The target is a HEAT repeat domain-containing protein from Alistipes.

Target sequence: MNRSNDSSRTVAELRDELLGFTHPSAVRRIASAVRSADEVQALYALLSAGEEPLAYRAAWTLCHLAPTWDAVLRDRYDELVAAALDCPHAGRRRLLLALLYRQPQPEPLRVDFLDFCLDAMTDPAQPHAVRMYCMKLACEMCRTQKDLLHEFRTLVELLEPDLLPPSLRAVRRNVLAALDRNRPLPRR

Starting binder: MSDDEEEAERRIERLLRRIRRLLSRQYPEEEVDRIVALAAAALRAIARAGRRGPEAAFERFMRDNPPEGIARSVLVAAARSFIEMRFGR

Predicted complex (target, then binder):
């Protein structure tokens, strides 16, 4: 008797789906068909293996999962941070940061991750989306720590709005407004 | 001297290091050096004034050392942050 005969897709089946898609809408289709925590873990295993284009497509698919699946990766937070800090692939790093933003930021906070986010959000050589997620992540990590919050606010205020791309200028404005109201950032 | 003074120095140094990193990505090194030195002097004047007059000490510093352009923005933001951190305002 073989329990693998249920409708959950295996790592090998998900690998084949990710490698065979020819249109970006396939990502949404693959993600919407997820029906078990095992499929989420299988997508994560394909991301963790780090082989391109598979790792990028796995990360992209994970970012399209319904929020109800976010808890499945909660215990992977430290692995995701390590992967984001060490990632040589700029597009994959963006997706790893997006996955981390779907998670609550744990206590105690990861100082190495906060330092990375503070550095990247201020670095014009970083891709715009990386800077955006780093600013949002740093805000979430700092807002429960009074001293960190003031330092974070200072850095954000010193980013000259006229030198920022439009998307990052908008995030800067929203972050400062959230800090002024003493409220968390909206998740979207 | 006191644990409070030692902690204030560590906070000043950390804040100035992050400001320098941010400015270095946006402005020439000579301008960054000048701005960071001015900000360091302002924050130390505030720290020396203590709880009784940090805002007045900053106002006096700005009058005596009027900054130009981005330097003014840096000094205002850094002083506000430091006063809130150190004195709870």
């Amino acid at each position: 008797m073989n329990r693998s005969n249920d409708s959950s897709r295996t790592v090998a089946e998900l690998r084949d789906e990710l490698l065979g898609f020819t249109h970006p809408s396939a990502v949404r289709r693959i993600a919407s068909a997820v029906r078990s925590a095992d499929e989420v873990q299988a997508l994560y295993a394909l991301l963790s293996a780090g082989e391109e284009p598979l790792a990028y497509r796995a990360a992209w698919t994970l970012c399209h999962l319904a929020p109800t699946w976010d808890a499945v990766l909660r215990d992977r937070y430290d692995e995701l941070v390590a992967a984001a800090l060490d990632c040589p692939h700029a597009g994959r790093r963006r997706l790893l940061l997006a996955l981390l933003y779907r998670q609550p930021q744990p206590e105690p906070l990861r100082v190495d991750f906060l330092d990375f986010c503070l550095d990247a959000m201020t670095d014009p050589a970083q891709p715009h989306a990386v800077r955006m997620y780093c600013m949002k992540l740093a805000c979430e990590m700092c807002r429960t720590q009074k001293d960190l919050l003031h330092e974070f606010r200072t850095l954000v205020e010193l980013l000259e709005p006229d030198l920022l791309p439009p998307s990052l200028r908008a995030v800067r404005r929203n972050v400062l407004a959230a800090l002024d109201r003493n409220r968390p950032l909206p998740r979207r | 001297m006191s644990d409070d003074e030692e902690e204030a120095e560590r906070r000043i140094e950390r804040l100035l290091r992050r400001i320098r990193r941010l400015l270095s990505r946006q402005y020439p090194e000579e301008e960054v050096d000048r701005i960071v030195a001015l900000a360091a002097a302002a924050l130390r004047a505030i720290a020396r004034a203590g709880r009784r007059g940090p805002e007045a000490a900053f106002e006096r510093f700005m009058r005596d050392n009027p900054p130009e352009g981005i330097a003014r923005s840096v000094l205002v933001a850094a002083a506000r942050s430091f006063i809130e951190m150190r004195f709870g305002r």

All structures and effects on binding described here are computed, not measured.

## Variant 1: L15I

With L15I, in the binder's first helix, predicted affinity decreases. Leu15 rests against the target's Thr154, and the isoleucine variant cannot be placed reliably. Since both residues are hydrophobic, shape may matter here: isoleucine branches closer to the backbone.

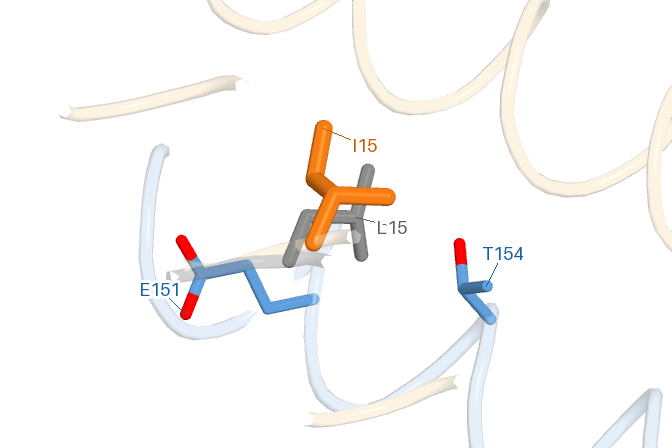
L15I near target Glu151 and Thr154, overlaid on the earlier pose, with the old side chain gray, the new one orange and target residues blue. These views use one predicted model apiece and draw its polar contacts as dashes; some don't hold up in repeat predictions, and the text doesn't count them.

## Variant 2: R25S and R80K

Pairing R25S in helix 1 with R80K in helix 4 leaves predicted affinity about level, so neither is kept. Ser25 touches target Pro124 but gives up arginine's bonds to Asp119 and Thr122, and Lys80 loses the salt bridge to target Glu157. The binder's Arg18 and Arg21 form new bonds to Asp119, and Arg21 also to Thr122, which may compensate.

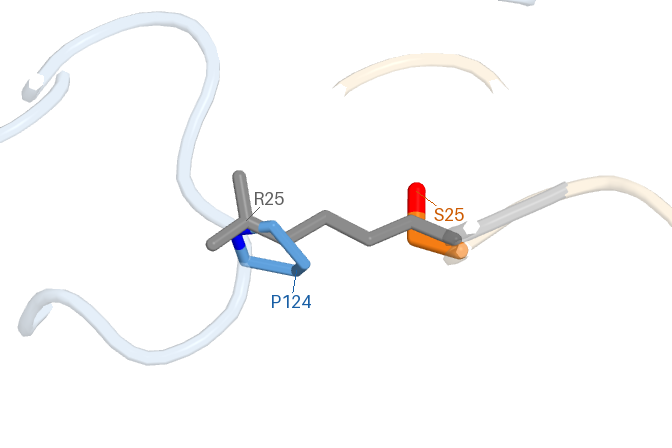
R25S beside target Pro124, with the old binder overlaid on the new pose.

## Variant 3: R11H and M85N

R11H with M85N comes out behind in the prediction. Arg11 in helix 1 and Met85 in helix 4 both lie against target Asp147, the arginine forming a salt bridge. A mostly neutral histidine would probably lose that pairing, but no dependable complex emerges, and either mutation could be responsible.

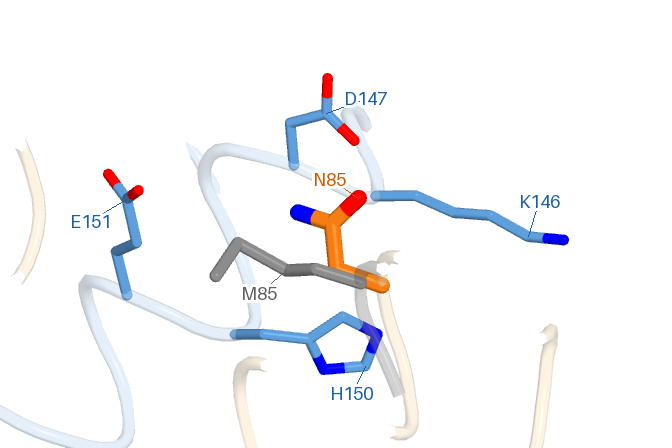
M85N near target Lys146, Asp147, His150 and Glu151.

## Variant 4: R18Q

The R18Q variant is expected to be a weaker binder. Arg18, in helix 1, pairs with target Asp115 while lying across Leu118 and Leu155. Glutamine's placement is uncertain, but a shorter, neutral side chain is unlikely to do both jobs.

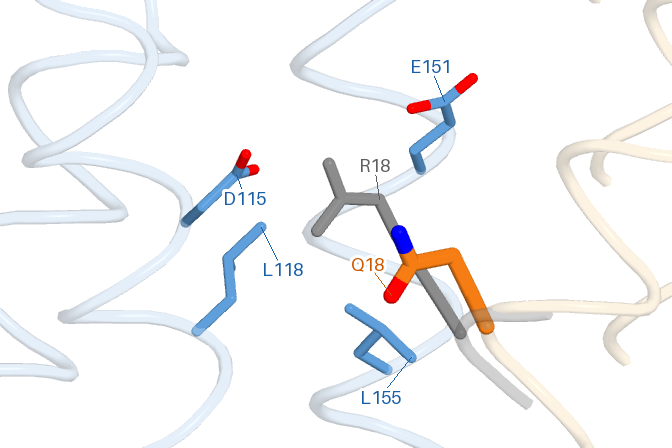
R18Q among target Asp115, Leu118, Glu151 and Leu155.

## Variant 5: R25K and R89E

Together, R25K and R89E come out ahead in the prediction, and both enter the running best. Lys25 preserves arginine's salt bridge to target Asp119 and its hydrogen bonds to that residue's backbone and to Thr122. Binder position 89, in the terminal loop, makes no lasting contact before or after.

Elsewhere, binder Ala77 gains contact with target Leu158, while binder Leu22 leaves Leu159 and binder Glu84 loses its hydrogen bond to His150. These shifts do not clearly explain the gain, and neither mutation can take sole credit.

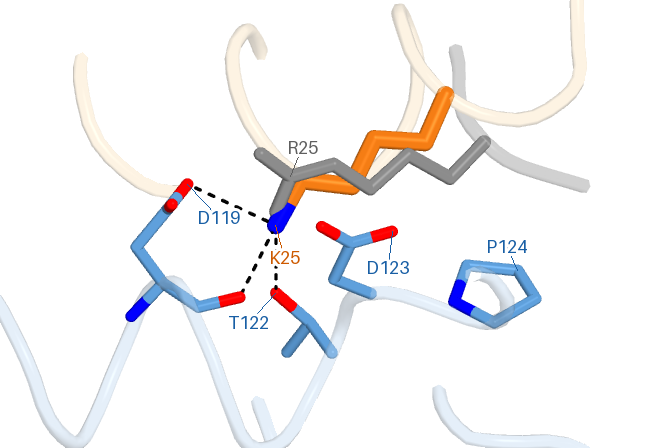
R25K beside target Asp119, Thr122, Asp123 and Pro124.

## Variant 6: R18Q

When R18Q is made in the new running best, predicted affinity decreases sharply. Here Arg18 bridges to target Glu151 as well as Asp115, so removing its charge plausibly costs more than before. Again the variant has no trustworthy placement.

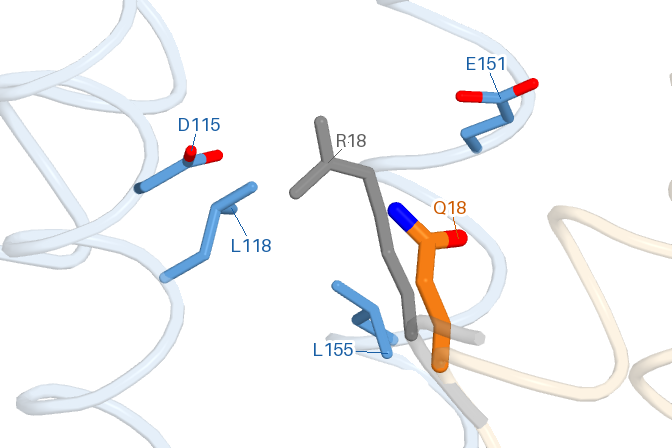
R18Q with target Asp115, Leu118, Glu151 and Leu155.

## Variant 7: E84R

E84R, a charge reversal in helix 4, comes out behind in the prediction. Glu84 only grazes target Lys146 and His150, and the arginine variant's position is unresolved. A positive charge may be unwelcome near Lys146, even on this largely acidic surface.

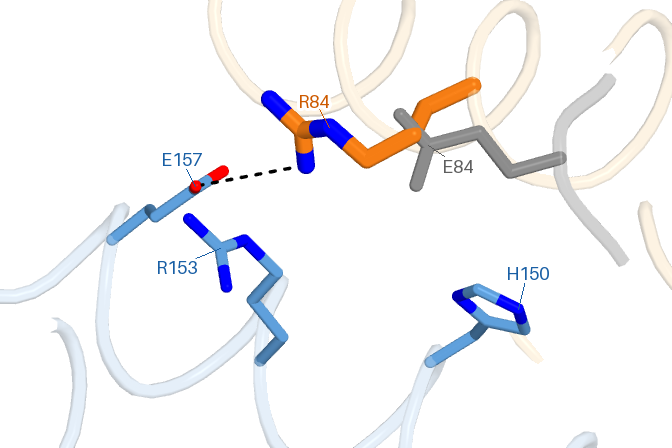
E84R near target His150, Arg153 and Glu157.

## Variant 8: M85R

M85R is expected to give a much weaker binder. Met85 nestles against target Asp147 and His150. Arginine could in principle pair with the aspartate, yet no convincing complex results, suggesting that this spot suits methionine's slim, nonpolar chain better than a bulky charged group.

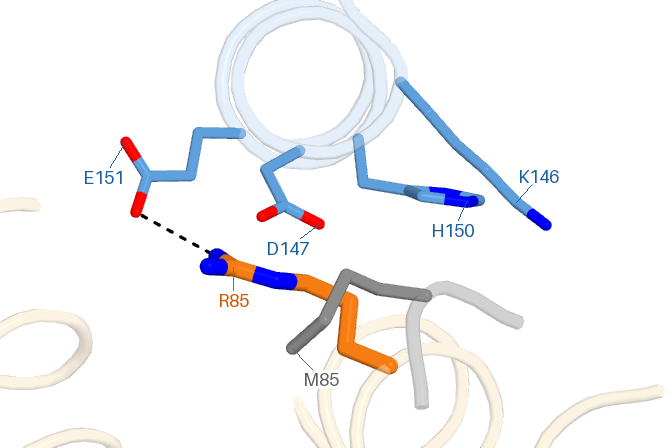
M85R near target Lys146, Asp147, His150 and Glu151.

## Variant 9: R14Y and R80L

Combining R14Y and R80L decreases predicted affinity steeply. Arg14 in helix 1 forms a salt bridge with target Glu151, as Arg80 in helix 4 does with Glu157. Neither replacement is charged, so both helices presumably lose an attraction, though the new arrangement is uncertain and the two effects cannot be separated.

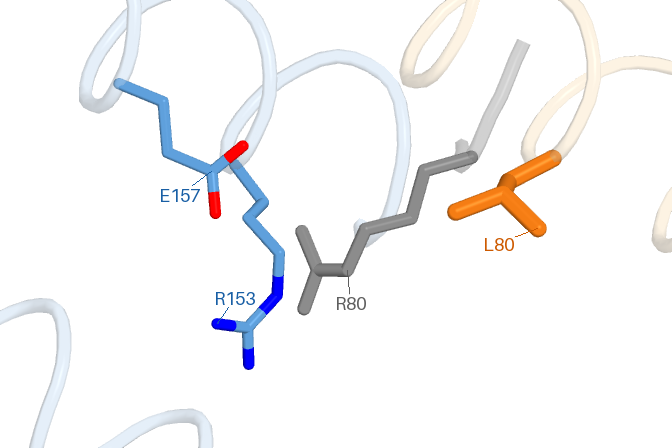
R80L beside target Arg153 and Glu157.

## Variant 10: A78N and R80K

The helix 4 pair A78N and R80K comes out far behind in the prediction, without a reliable bound structure. Ala78 just brushes target Thr154, where a larger, polar asparagine may crowd the interface, and lysine may lose Arg80's bridge to target Glu157. R80K was tolerated in variant 2, which casts suspicion on A78N, but the accompanying mutations differed.

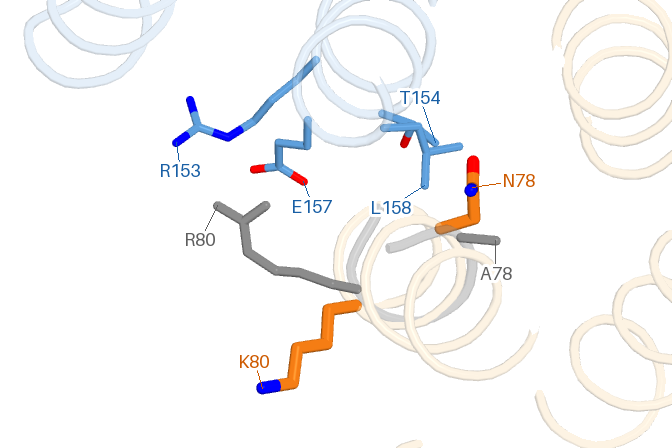
R80K and A78N overlaid on the earlier pose, near target Arg153, Thr154, Glu157 and Leu158.

## Variant 11: L15E and M85F

A design carrying L15E and M85F is expected to be a far weaker binder. Leu15 sits against target Glu151 and Thr154, so glutamate would bring like charges together. Phenylalanine may also be too rigid for Met85's place against target Asp147 and His150. With no clear model of the complex, either explanation remains possible.

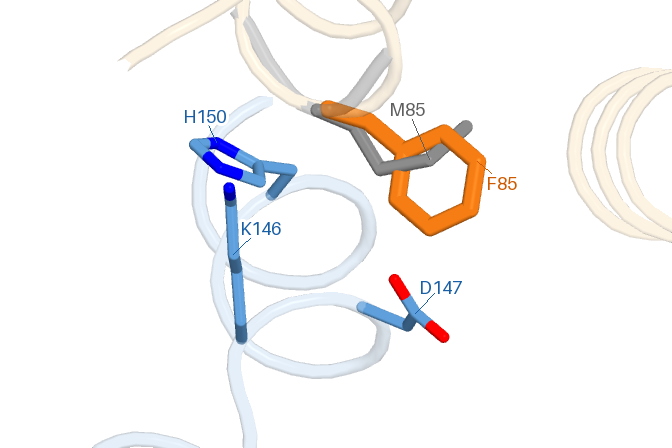
M85F overlaid on the earlier pose, near target Lys146, Asp147 and His150.

## Variant 12: L15Q

Predicted affinity decreases greatly with L15Q alone. Glutamine puts a polar amide where leucine meets target Glu151 and Thr154, and the binder finds no settled position. Taken with L15I, this suggests that the site favors both leucine's nonpolar character and its shape.

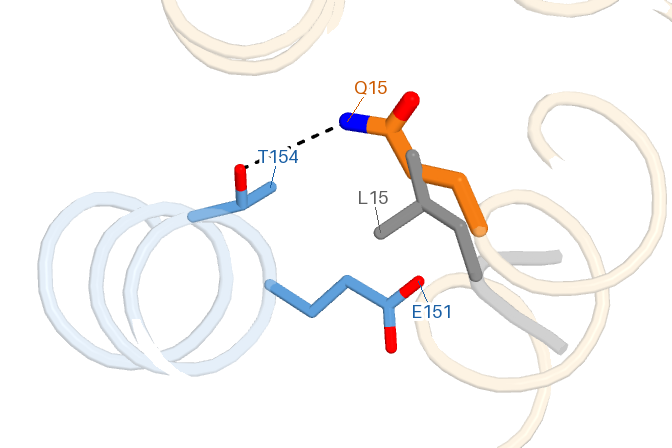
L15Q beside target Glu151 and Thr154.

## Variant 13: I19P and E84K

In the prediction, I19P with E84K comes out behind. Ile19 contacts target Thr154 from within helix 1, which proline is likely to distort. Lys84 repeats the charge reversal of variant 7 near target Lys146. Both could contribute, though the modelled complex is too uncertain to show how.

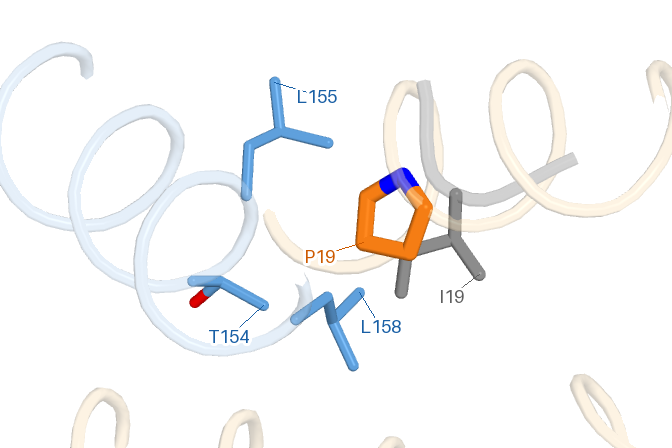
I19P near target Thr154, Leu155 and Leu158.

## Variant 14: V74A

V74A, in helix 4, decreases predicted affinity. Valine presses against target Leu158, whereas alanine scarcely reaches it. The likely cost is the hydrophobic contact that valine's branched side chain supplied.

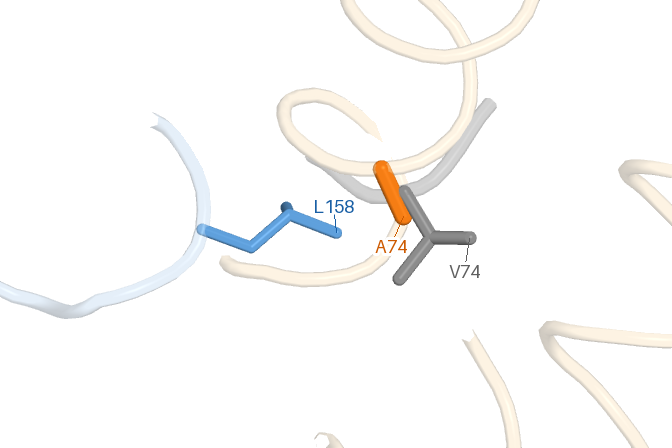
V74A beside target Leu158.

## Variant 15: R11Y and R14Y

Making R11Y and R14Y together is expected to produce a much weaker binder. These helix 1 arginines form salt bridges with target Asp147 and Glu151, respectively. The tyrosines cannot be located with confidence, but they offer bulk without charge, probably a poor exchange opposite carboxylates.

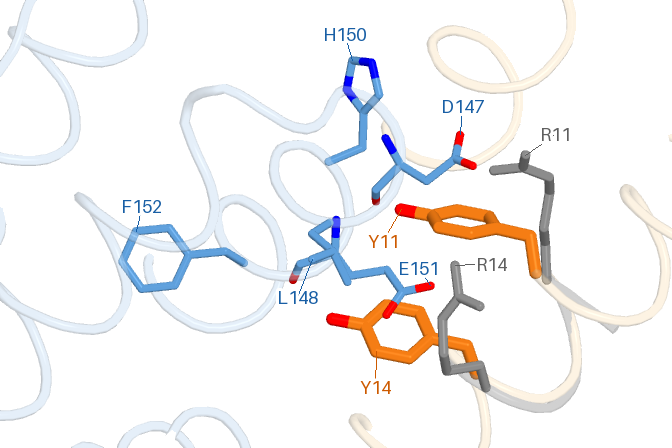
R14Y and R11Y overlaid on the earlier pose, near target Asp147, Leu148, His150, Glu151 and Phe152.

## Variant 16: S73K

With S73K, in helix 4, predicted affinity increases, and the mutation joins the running best. Serine only skims target Leu158, while the longer lysine reaches Glu160, lies against it and forms a salt bridge. Engaging another acidic residue without giving up an established contact probably explains the gain.

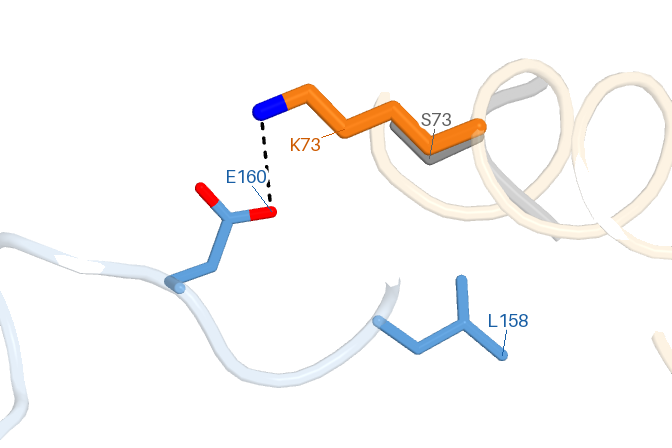
S73K near target Leu158 and Glu160.

## Variant 17: R11K

R11K comes out far ahead in the prediction and is kept. Lys11 retains arginine's packing and salt bridge with target Asp147, so the differences lie around it. Binder Arg14 now also pairs with Asp147, and binder Glu7 no longer sits close to that like charge. Further along helix 1, Arg18 and Lys25 add packing against target Glu151 and Asp119, respectively. The smaller head of lysine may let the helix settle more favorably.

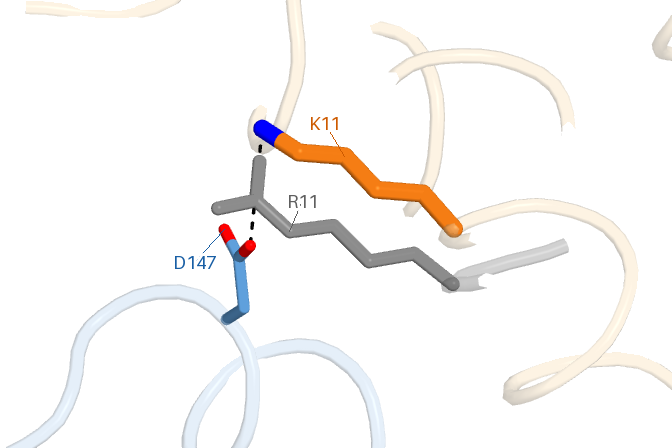
R11K beside target Asp147.

## The resulting design

The best design overall is variant 17, which carries R11K, R25K, S73K and R89E and is expected to be a much stronger binder than the starting design.

Final sequence: MSDDEEEAERKIERLLRRIRRLLSKQYPEEEVDRIVALAAAALRAIARAGRRGPEAAFERFMRDNPPEGIARKVLVAAARSFIEMRFGE

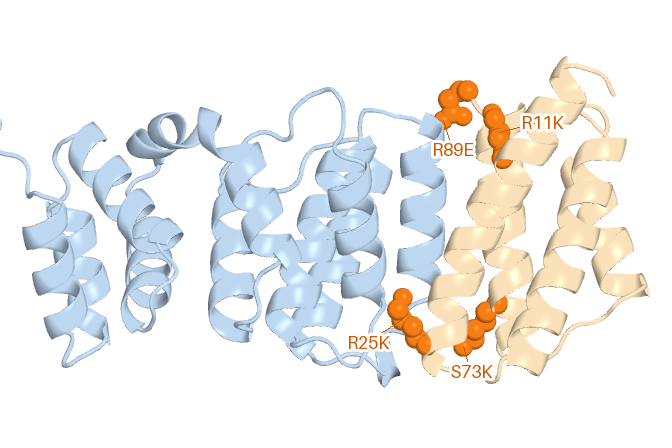
The final complex, with the target pale blue, the binder pale orange and side chains that differ from the start as orange spheres.

## What this target wants

The predictions favor two helices that present positive side chains to the target's acidic residues. On helix 1, Lys11 and Arg14 meet target Asp147, Arg14 and Arg18 meet Glu151, Arg18 also reaches Asp115, and Arg21 and Lys25 meet Asp119. On helix 4, Lys73 and Arg80 pair with target Glu160 and Glu157. Single mutations support lysine at 11 and 73 and arginine at 18, while positions 25 and 80 appear more forgiving.

Between these charges, the predictions favor well-fitted nonpolar side chains: binder Leu15 and Ile19 against target Thr154, binder Leu22, Val74 and Ala77 around target Leu158, and binder Met85 against target Asp147 and His150.

They argue against neutralizing the basic residues at binder positions 11, 14 and 18, reshaping Leu15 or making it polar, shrinking Val74, and placing arginine at 84 or 85. Proline at 19 and asparagine at 78 are suspect too, though each was tested only alongside another mutation. Added positive charge seems to help where it reaches a free carboxylate without displacing useful packing.